User: Here are the two sequences we are working from.
Target, the bacterial UPF0235 protein UU76_C0008G0013: MRVTVFVKLKAKQEKIEKISDTELQVWLREQPVEGKANKELIKLLAKHLKVPQKNIEIISGKTSKHKILEIIM
Starting binder, an antibody Fv with heavy (HC) and light (LC) variable chains: VH: QVQLQESGPGLVKPSQTLSLTCTVSGYSNIEYMPWNWIRQHPGKGLEWIGYISALDLTNYNPSLKSRVTISRDTSKNQFSLKLSSVTAADTAVYYCARLGGEENYWGQGTLVTVSS VL: DVVMTQSPLSLPVTLGQPASISCRSSQSLLYSEGRNLLEWFQQRPGQSPRLLIYGASNRLSGVPDRFSGSGSGTDFTLKISRVEAEDVGVYYCYQPLGNHPTFGQGTKLEIK

This is the structural model for those sequences.
């Protein structure tokens, strides 16, 4: 499953919202430190989707707030 | 033991909306996994229609996307297919299914005929 | 879109002889940790499809060991070592990757 994710950093609360059929907005408390934010994104999505973290890959936009993920559900 | 059962009208008139419901029974929680609709035209292969997954994320076959809606009612352990503006070309056996790895389940299928 | 191409589309086989079905994907089905996301389904006459093989080569519990899957990347094979009468039906390959899942066209296995 390919999902587009729009990430907002330094958020007051962690949150996930559906924007469209295949798009999510995600808020993270993390600072804009590369790699750390991506780890927290994957951890948060794995928890909410109830999939192993290894089933979530960022296939585009690893350094961007606009990411494409391939998720095996 | 997980079981899927399709229900809905077997006959639909052209230009109307085809509406089917899949009832899921067993111990699975339908909130978190992709739940699929697949159809099979007489004498033809399997055609994936779409699924609904966690967070109500949906995905549809591009050839059907403008006419298809898949929704879920977790309180009833049900998910549904609506296909609008049907023609005779939509006559098929319709399956609900869970696909992906070892936990793979199919309904028995229901024939829907589109005819005047 | 990931196109799944099966060969042959019709496969007449003598009872007790081997059968081989090919599936080729237009894109690699290789995922993280060397996993190939390719599944094989069997549909017996008048029945719903059932899963035989997942991850290209992993036989589902309860599937006879005469069924085996192999391949990686874009080229995959389902083999039946000795065809039995109950193996009559249509076989489909399937992938869950890309913009949406896709099935192959199906291979109709018949006893001649």
């Amino acid at each position: 499953m390919r999902v587009t994710v729009f990430v907002k950093l330094k958020a007051k609360q962690e949150k996930i919202e559906k924007i469209s059929d295949t798009e999510l907005q995600v808020w993270l408390r993390e600072q804009p430190v590369e790699g750390k934010a991506n780890k927290e994104l994957i951890k948060l999505l794995a928890k909410h989707l109830k999939v192993p973290q290894k089933n979530i890959e960022i296939i585009s936009g690893k350094t961007s707030k606009h990411k494409i993920l391939e998720i095996i559900m | 033991q997980v079981q899927l059962q399709e229900s809905g009208p077997g006959l639909v008139k052209p230009s109307q909306t085809l509406s089917l419901t899949c009832t899921v029974s067993g111990y699975s929680n339908i909130e978190y996994m992709p739940w699929n609709w697949i159809r099979q035209h007489p004498g033809k292969g399997l055609e994936w229609i779409g699924y609904i997954s966690a967070l109500d994320l949906t995905n549809y076959n591009p050839s059907l996307k403008s006419r298809v809606t898949i929704s879920r009612d977790t309180s009833k352990n049900q998910f549904s297919l609506k296909l609008s503006s049907v023609t005779a070309a939509d006559t098929a056996v319709y399956y609900c299914a869970r696909l992906g790895g070892e936990e793979n389940y199919w309904g028995q299928g229901t024939l829907v005929t589109v005819s005047s | 879109d990931v196109v799944m191409t099966q060969s042959p589309l019709s496969l007449p086989v003598t009872l007790g002889q081997p059968a081989s079905i090919s599936c080729r994907s237009s894109q690699s089905l290789l995922y993280s940790e060397g996993r190939n996301l390719l599944e094989w389904f069997q549909q017996r006459p008048g029945q719903s499809p059932r899963l035989l093989i997942y991850g290209a080569s992993n036989r589902l519990s309860g599937v006879p060991d005469r069924f085996s899957g192999s391949g990686s990347g874009t080229d995959f094979t389902l083999k039946i070592s000795r065809v039995e009468a109950e193996d009559v039906g249509v076989y489909y390959c399937y992938q869950p990757l890309g913009n949406h899942p896709t099935f192959g066209q199906g291979t109709k296995l018949e006893i001649k």
Where does the binder sit?

Model: Residues are numbered straight along each chain, not by an antibody scheme. The heavy chain covers a largely apolar patch. HC Tyr51 and Ser53 lie against target Met1, HC Leu55 against target Leu24 and Leu49, and HC Leu57 against target Met1, Thr22 and Leu24. HC Tyr32 rests on target Lys50, HC Pro34 on target Met73, and HC Thr58 hydrogen-bonds to target Asp21. The light chain takes the neighbouring edge: LC Tyr31 and Leu37 meet target Ile72, LC Arg35 reaches target Lys54 and Asn55, and LC Leu97 and Gly98 meet target Glu70.

User: How firm is all this?

Model: The structures and the direction of every binding change are computed predictions; no measurement confirms them. Each mutant is compared with the current lead, which for now is the starting binder.

User: How does HC P34D + LC Y31F + LC P96Y alter the way the binder recognises the target?

Model: Recognition is predicted to improve, so this triple mutant becomes the current lead. LC Tyr31 had hydrogen-bonded to the backbone of target Asn55 and Glu70. Phe31 gives that up but keeps its contacts with target Asn55, Glu57, Glu70 and Ile72. HC Asp34 still touches target Met73, and LC Tyr96 makes only marginal contact. Elsewhere, HC Arg98 gains a hydrogen bond to the backbone of target Met73, and LC Asn99 gains one to that of target Arg2. With three mutations together, none can be singled out.

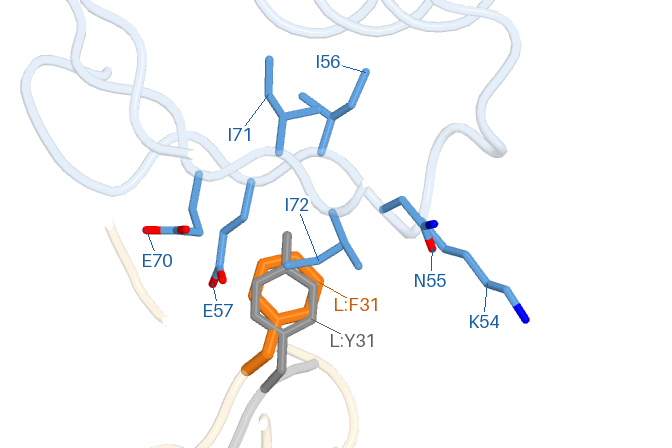
LC Y31F beside target Asn55, Glu57, Glu70 and Ile72, with the old side chain in gray, the new one in orange and the target in blue. The close-ups each come from a single predicted structure, whose polar contacts are dashed; some don't hold up in repeat predictions, and the text doesn't count them.

User: How does the HC M33L + HC S53M + LC L97S substitution alter the interaction between the binder and the target?

Model: It is predicted to leave the interaction unaltered, and the lead stays. HC Met53 reaches target Met73 as well as Met1, where Ser53 touched only Met1. Against that, LC Ser97 loses most of Leu97's contact with target Glu70, and the neighbouring LC Gly98 loses its backbone hydrogen bond there. HC Leu33, like Met33, hardly meets the target. Gains and losses may simply offset each other.

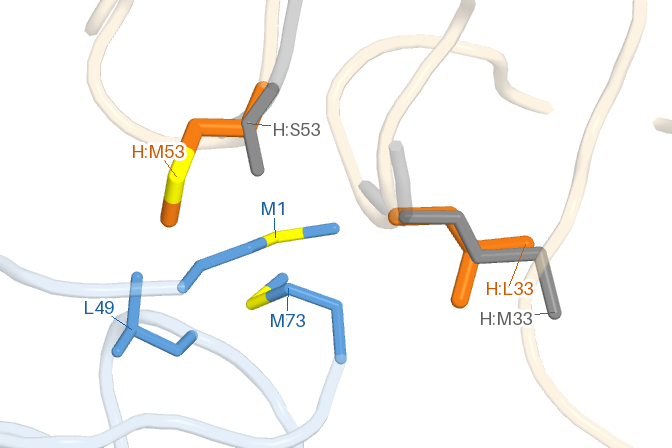
HC S53M and HC M33L near target Met1, Leu49 and Met73.

User: Any binding penalty from HC L55I?

Model: Yes, a penalty is predicted, so Leu55 is kept. Leu55 lies against target Leu24 and Leu49. Ile55 holds on to Leu49 but swaps Leu24 for target His48. Both side chains are apolar and equal in size, so the difference is probably one of shape: the branch in isoleucine sits closer to the backbone.

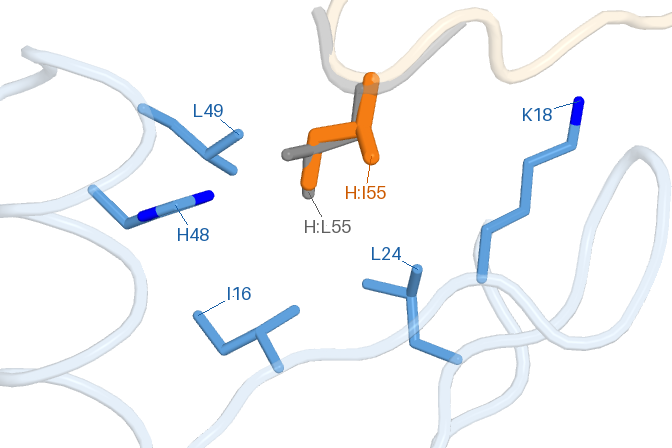
HC L55I beside target Leu24, His48 and Leu49.

User: Would you classify the effect of HC S53A on binding to the target as increased, decreased or unchanged?

Model: Increased, by prediction, and S53A joins the current lead. Ala53 still rests on target Met1, as Ser53 did. The side effects look unfavourable: HC Leu57 lets go of Met1, and LC Asn99 loses its hydrogen bond to the backbone of target Arg2. The likeliest gain is that removing a polar hydroxyl suits the greasy methionine better.

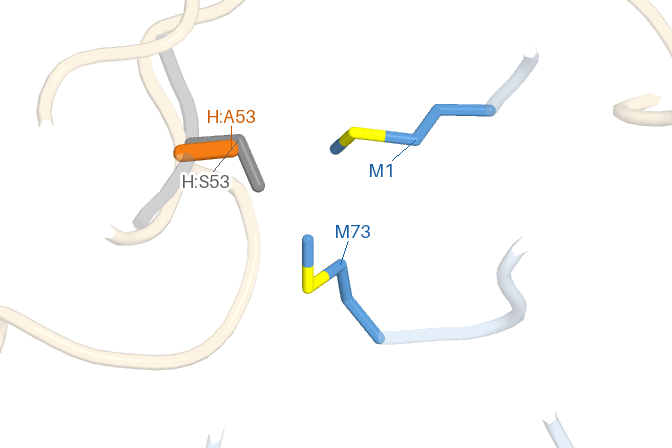
HC S53A against target Met1 and Met73.

User: How does HC L55V + LC R35W alter the way the binder recognises the target?

Model: Recognition is predicted to worsen badly, and the lead is unchanged. In the lead, HC Leu55 fills space against target Leu24 and Leu49, while LC Arg35 hydrogen-bonds to target Asn55 and to the backbone of target Lys54. The double mutant has no reliably modelled placement, so its new contacts can't be read. Valine is shorter than leucine and may fill the pocket less well, but the two mutations can't be separated.

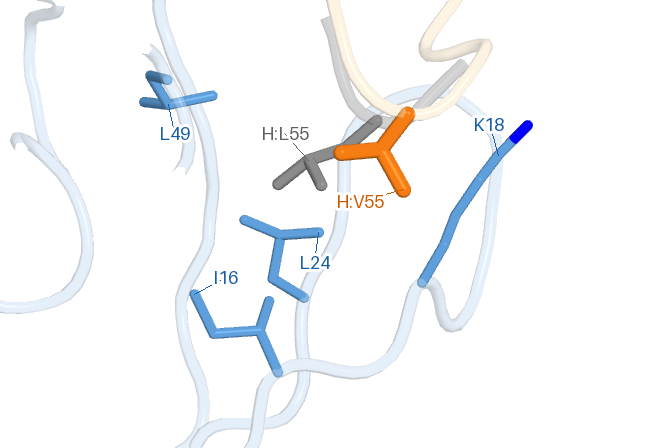
HC L55V, laid onto the lead's pose, near target Leu24 and Leu49.

User: How does the HC R98N substitution alter the interaction between the binder and the target?

Model: The interaction is predicted to be greatly diminished, so Arg98 stays. Its side chain hydrogen-bonds to the backbone of target Met73, while Asn98 makes no lasting contact with the target. LC Asn99 regains its hydrogen bond to the backbone of target Arg2, evidently without making up the loss. Asparagine is polar too, but probably too short to reach.

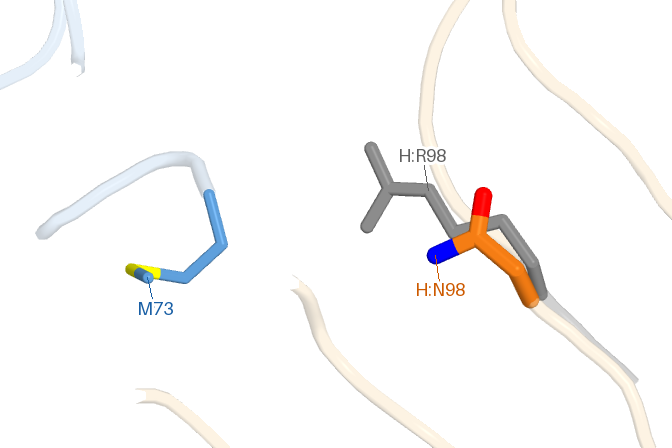
HC R98N near target Met73.

User: Any binding penalty from HC E102P?

Model: None, and no bonus either, according to the prediction; the lead stands. Neither Glu102 nor Pro102 makes a lasting contact with the target, which probably explains the indifference. The one recorded shift is distant: LC Arg35 no longer sits close to the like-charged target Lys54.

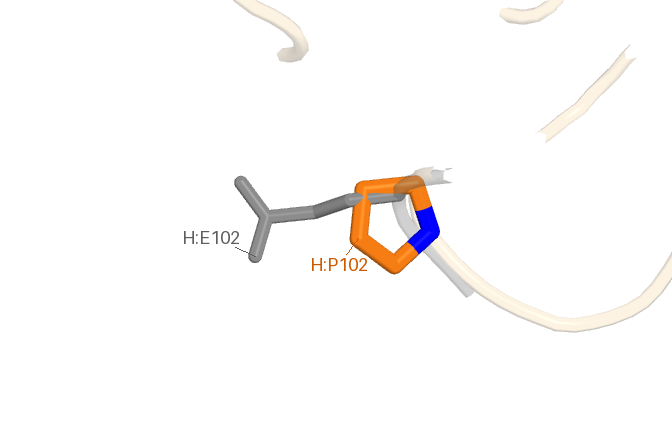
HC E102P, with no target residue close enough to be drawn.

User: Would you classify the effect of LC R35E on binding to the target as increased, decreased or unchanged?

Model: Strongly decreased, by prediction, so the lead keeps Arg35. That arginine hydrogen-bonds to target Asn55 and to the backbone of target Lys54, despite sharing a positive charge with Lys54. Glutamate might have been expected to please the lysine, yet the modelled mutant finds no dependable placement. The contacts don't explain why.

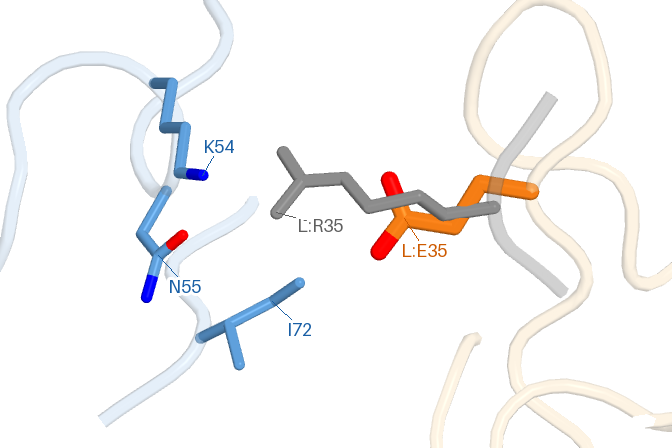
LC R35E, laid onto the lead's pose, near target Lys54, Asn55 and Ile72.

User: How does HC L55Y + HC T58H + LC R35Y alter the way the binder recognises the target?

Model: Recognition is predicted to be unchanged, and the lead stays as it was. HC Tyr55 keeps target Leu24 and Leu49 and adds Ile16 and His48. HC His58 keeps both the backbone pairing and the side-chain hydrogen bond with target Asp21, and touches it more closely. LC Tyr35, however, loses Arg35's hydrogen bonds and has no lasting contact of its own. The broader heavy-chain contact may be offsetting that loss, though the trio can't be untangled.

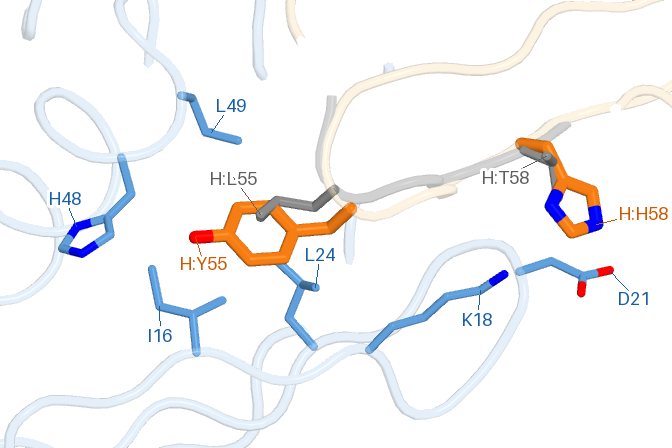
HC L55Y and HC T58H near target Ile16, Asp21, Leu24, His48 and Leu49.

User: How does the LC L37Y substitution alter the interaction between the binder and the target?

Model: The interaction is predicted to be severely diminished, so Leu37 remains. Tyr37 touches target Ile72 just as Leu37 does, but LC Arg35 loses its hydrogen bonds to target Asn55 and to the backbone of Lys54. A plausible reason is that tyrosine's extra bulk and hydroxyl fit poorly beside the apolar isoleucine.

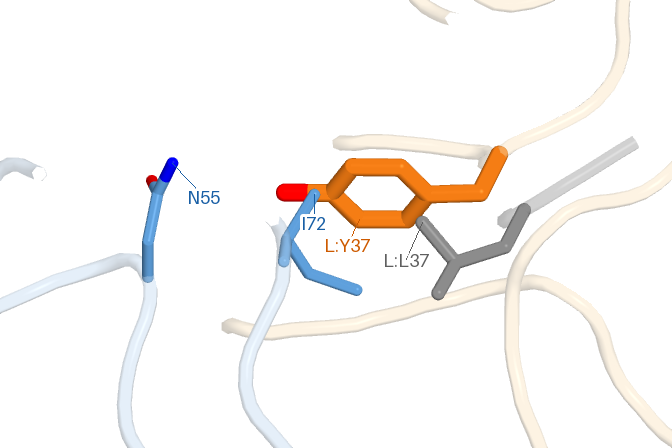
LC L37Y near target Asn55 and Ile72.

User: Any binding penalty from HC L57K + LC L37W?

Model: Yes, a heavy one is predicted, and the lead doesn't change. HC Leu57 sits among target Val3, Thr22 and Leu24, and LC Leu37 sits on target Ile72. The double mutant has no trustworthy modelled pose. A charged lysine is a poor match for a mostly apolar spot, which may be the main trouble, but tryptophan's share is unknown.

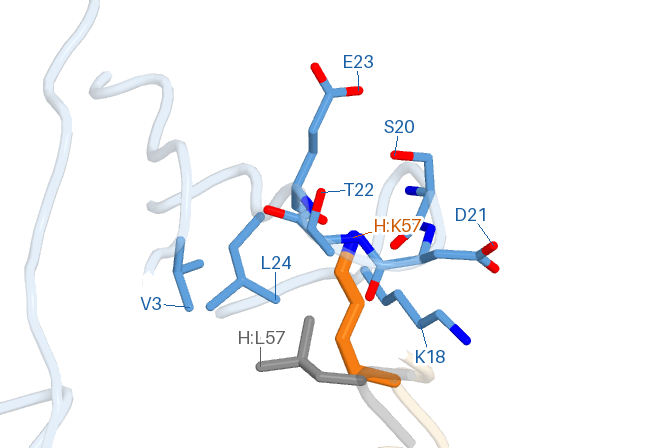
HC L57K, laid onto the lead's pose, near target Val3, Thr22 and Leu24.

User: Would you classify the effect of HC A53I + HC L57N on binding to the target as increased, decreased or unchanged?

Model: Sharply decreased, by prediction; the lead holds. Ala53 rests on target Met1, and Leu57 on target Val3, Thr22 and Leu24. Again the mutant can't be placed with confidence. Polar Asn57 would be expected to suit those apolar neighbours less than leucine does, but bulkier Ile53 could also be at fault.

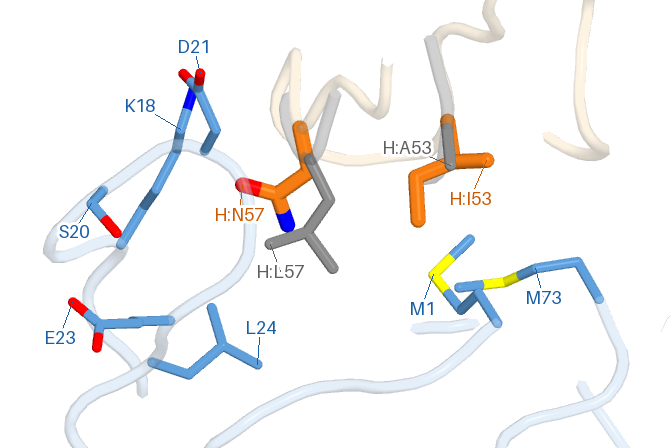
HC L57N and HC A53I, laid onto the lead's pose, near target Met1, Leu24 and Met73.

User: How does HC Y32L + LC R35D + LC L97N alter the way the binder recognises the target?

Model: Recognition is predicted to worsen greatly, so none of the three is carried forward. HC Tyr32 covers target Leu49 and Lys50, LC Arg35 makes the hydrogen bonds already described, and LC Leu97 lies on target Glu70. The model gives no dependable pose for the mutant. An acidic side chain at LC 35 also accompanied a large predicted loss in R35E, so Asp35 is a suspect, but not an isolated one.

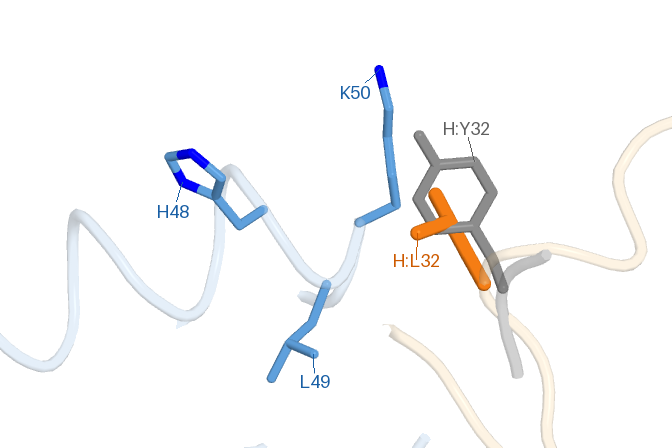
HC Y32L, laid onto the lead's pose, near target His48, Leu49 and Lys50.

User: How does the HC Y32F substitution alter the interaction between the binder and the target?

Model: It is predicted to leave the interaction unaltered, and the lead keeps Tyr32. Phe32 covers target Leu49 and Lys50 just as Tyr32 does. The two differ only by a hydroxyl, so the aromatic ring probably does the work here.

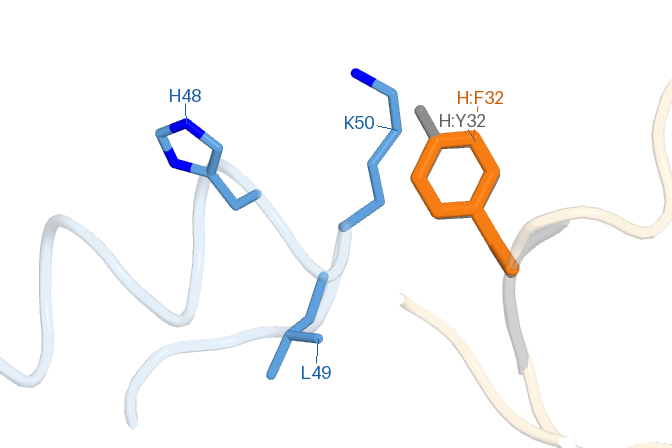
HC Y32F over target Leu49 and Lys50.

User: Any binding penalty from HC A53R + LC L37W + LC G98F?

Model: None, and no bonus either, by prediction; the lead remains. HC Arg53 stays on target Met1 and hydrogen-bonds to the backbone of target Ile71. LC Trp37 spreads over target Asn55, Ile72 and Met73. In exchange, LC Phe98 loses Gly98's backbone hydrogen bond to target Glu70, and HC Arg98 loses its bond to the backbone of Met73. These changes may balance out. Trp37 is at least tolerated in this company.

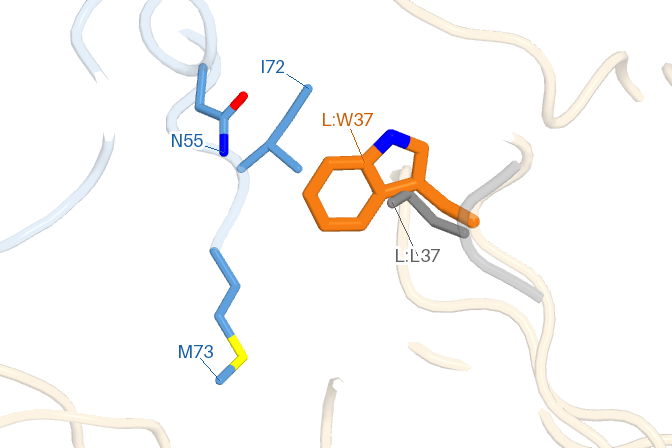
LC L37W near target Asn55, Ile72 and Met73, with the old binder laid onto the new pose.

User: Would you classify the effect of HC A54Y on binding to the target as increased, decreased or unchanged?

Model: Decreased, by prediction, so Ala54 stays. Ala54 touches target Leu49 and Met73; Tyr54 keeps Leu49, gains His48 and loses Met73. Its neighbours suffer too: HC Leu55 loses target Leu24 and Leu49, and HC Tyr32 loses Leu49. The large ring probably crowds them out.

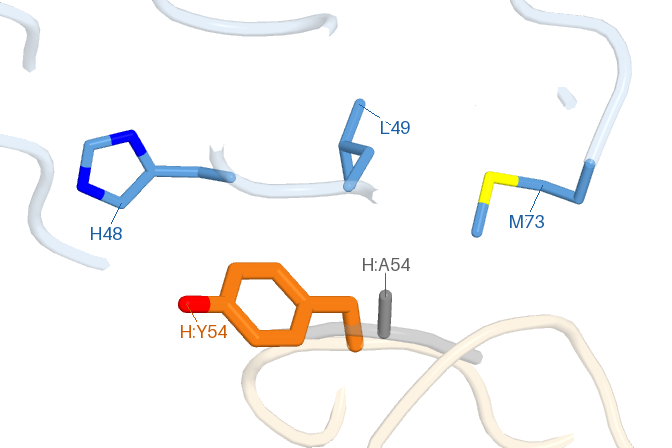
HC A54Y near target His48, Leu49 and Met73.

User: How does HC T58I + LC R35L alter the way the binder recognises the target?

Model: Recognition is predicted to improve, and the pair joins the current lead. HC Ile58 loses Thr58's side-chain hydrogen bond to target Asp21 but keeps the backbone pairing and rests against that residue. LC Leu35 gives up Arg35's hydrogen bonds and only grazes target Ile72, but it also removes a positive charge from beside target Lys54. That relief may help, though the two mutations were not separated.

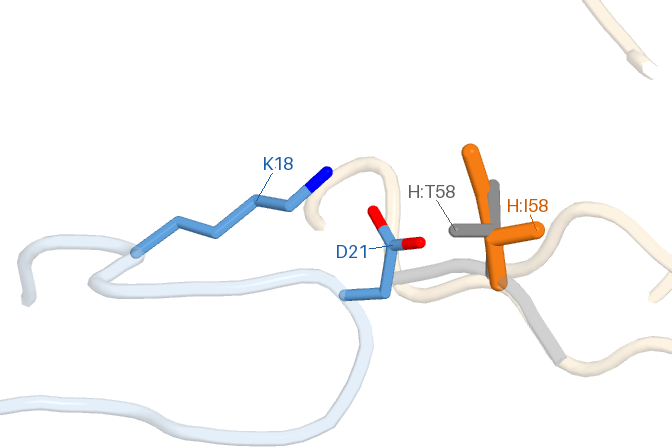
HC T58I near target Lys18 and Asp21.

User: Which design is the overall best, then?

Model: This one. It carries HC P34D, S53A and T58I with LC Y31F, R35L and P96Y, and is predicted to bind far better than the starting binder.
Best design: VH: QVQLQESGPGLVKPSQTLSLTCTVSGYSNIEYMDWNWIRQHPGKGLEWIGYIAALDLINYNPSLKSRVTISRDTSKNQFSLKLSSVTAADTAVYYCARLGGEENYWGQGTLVTVSS VL: DVVMTQSPLSLPVTLGQPASISCRSSQSLLFSEGLNLLEWFQQRPGQSPRLLIYGASNRLSGVPDRFSGSGSGTDFTLKISRVEAEDVGVYYCYQYLGNHPTFGQGTKLEIK

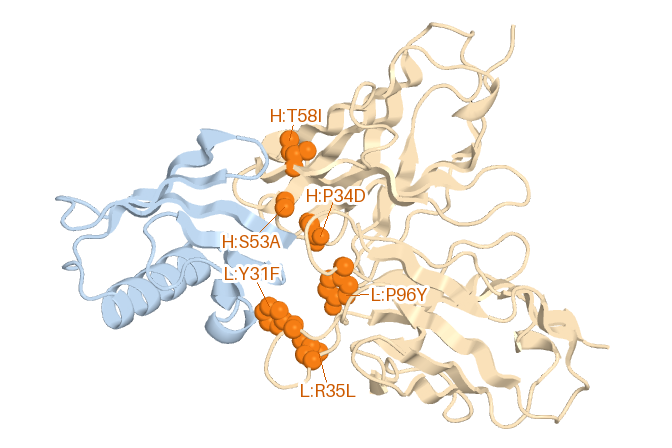
The whole final complex, target in pale blue and binder in pale orange, with the side chains that differ from the start as orange spheres.

User: So what does this target want from a binder?

Model: The predictions favor an apolar heavy-chain surface over target Met1, Leu24 and Leu49. Leucine suits HC 55: isoleucine alone costs binding, while tyrosine is neutral in a group. Leucine also looks right at HC 57, where lysine and asparagine both appear in failed pairs. HC 53 prefers alanine to serine, and HC 54 should stay small, since tyrosine there disturbs its neighbours. An aromatic ring fits HC 32, with or without its hydroxyl.

Polar contacts matter in places. HC Arg98 is worth keeping, since asparagine costs a great deal, although one neutral triple mutant loses its hydrogen bond to Met73. At HC 58 the backbone pairing with target Asp21 persists with threonine, histidine or isoleucine, so the side chain has some freedom.

On the light chain, Phe31 and Leu37 offer apolar contact with target Ile72. Tyrosine at LC 37 is best avoided, and tryptophan there remains uncertain. At LC 35, leucine belongs to the best design, but its own contribution is unproven; glutamate is strongly disfavored, and aspartate is suspect. Leu97 and the backbone of Gly98 serve target Glu70, though group mutants that weaken those contacts can come out neutral. These are leanings from predictions, to be tested before anyone relies on them.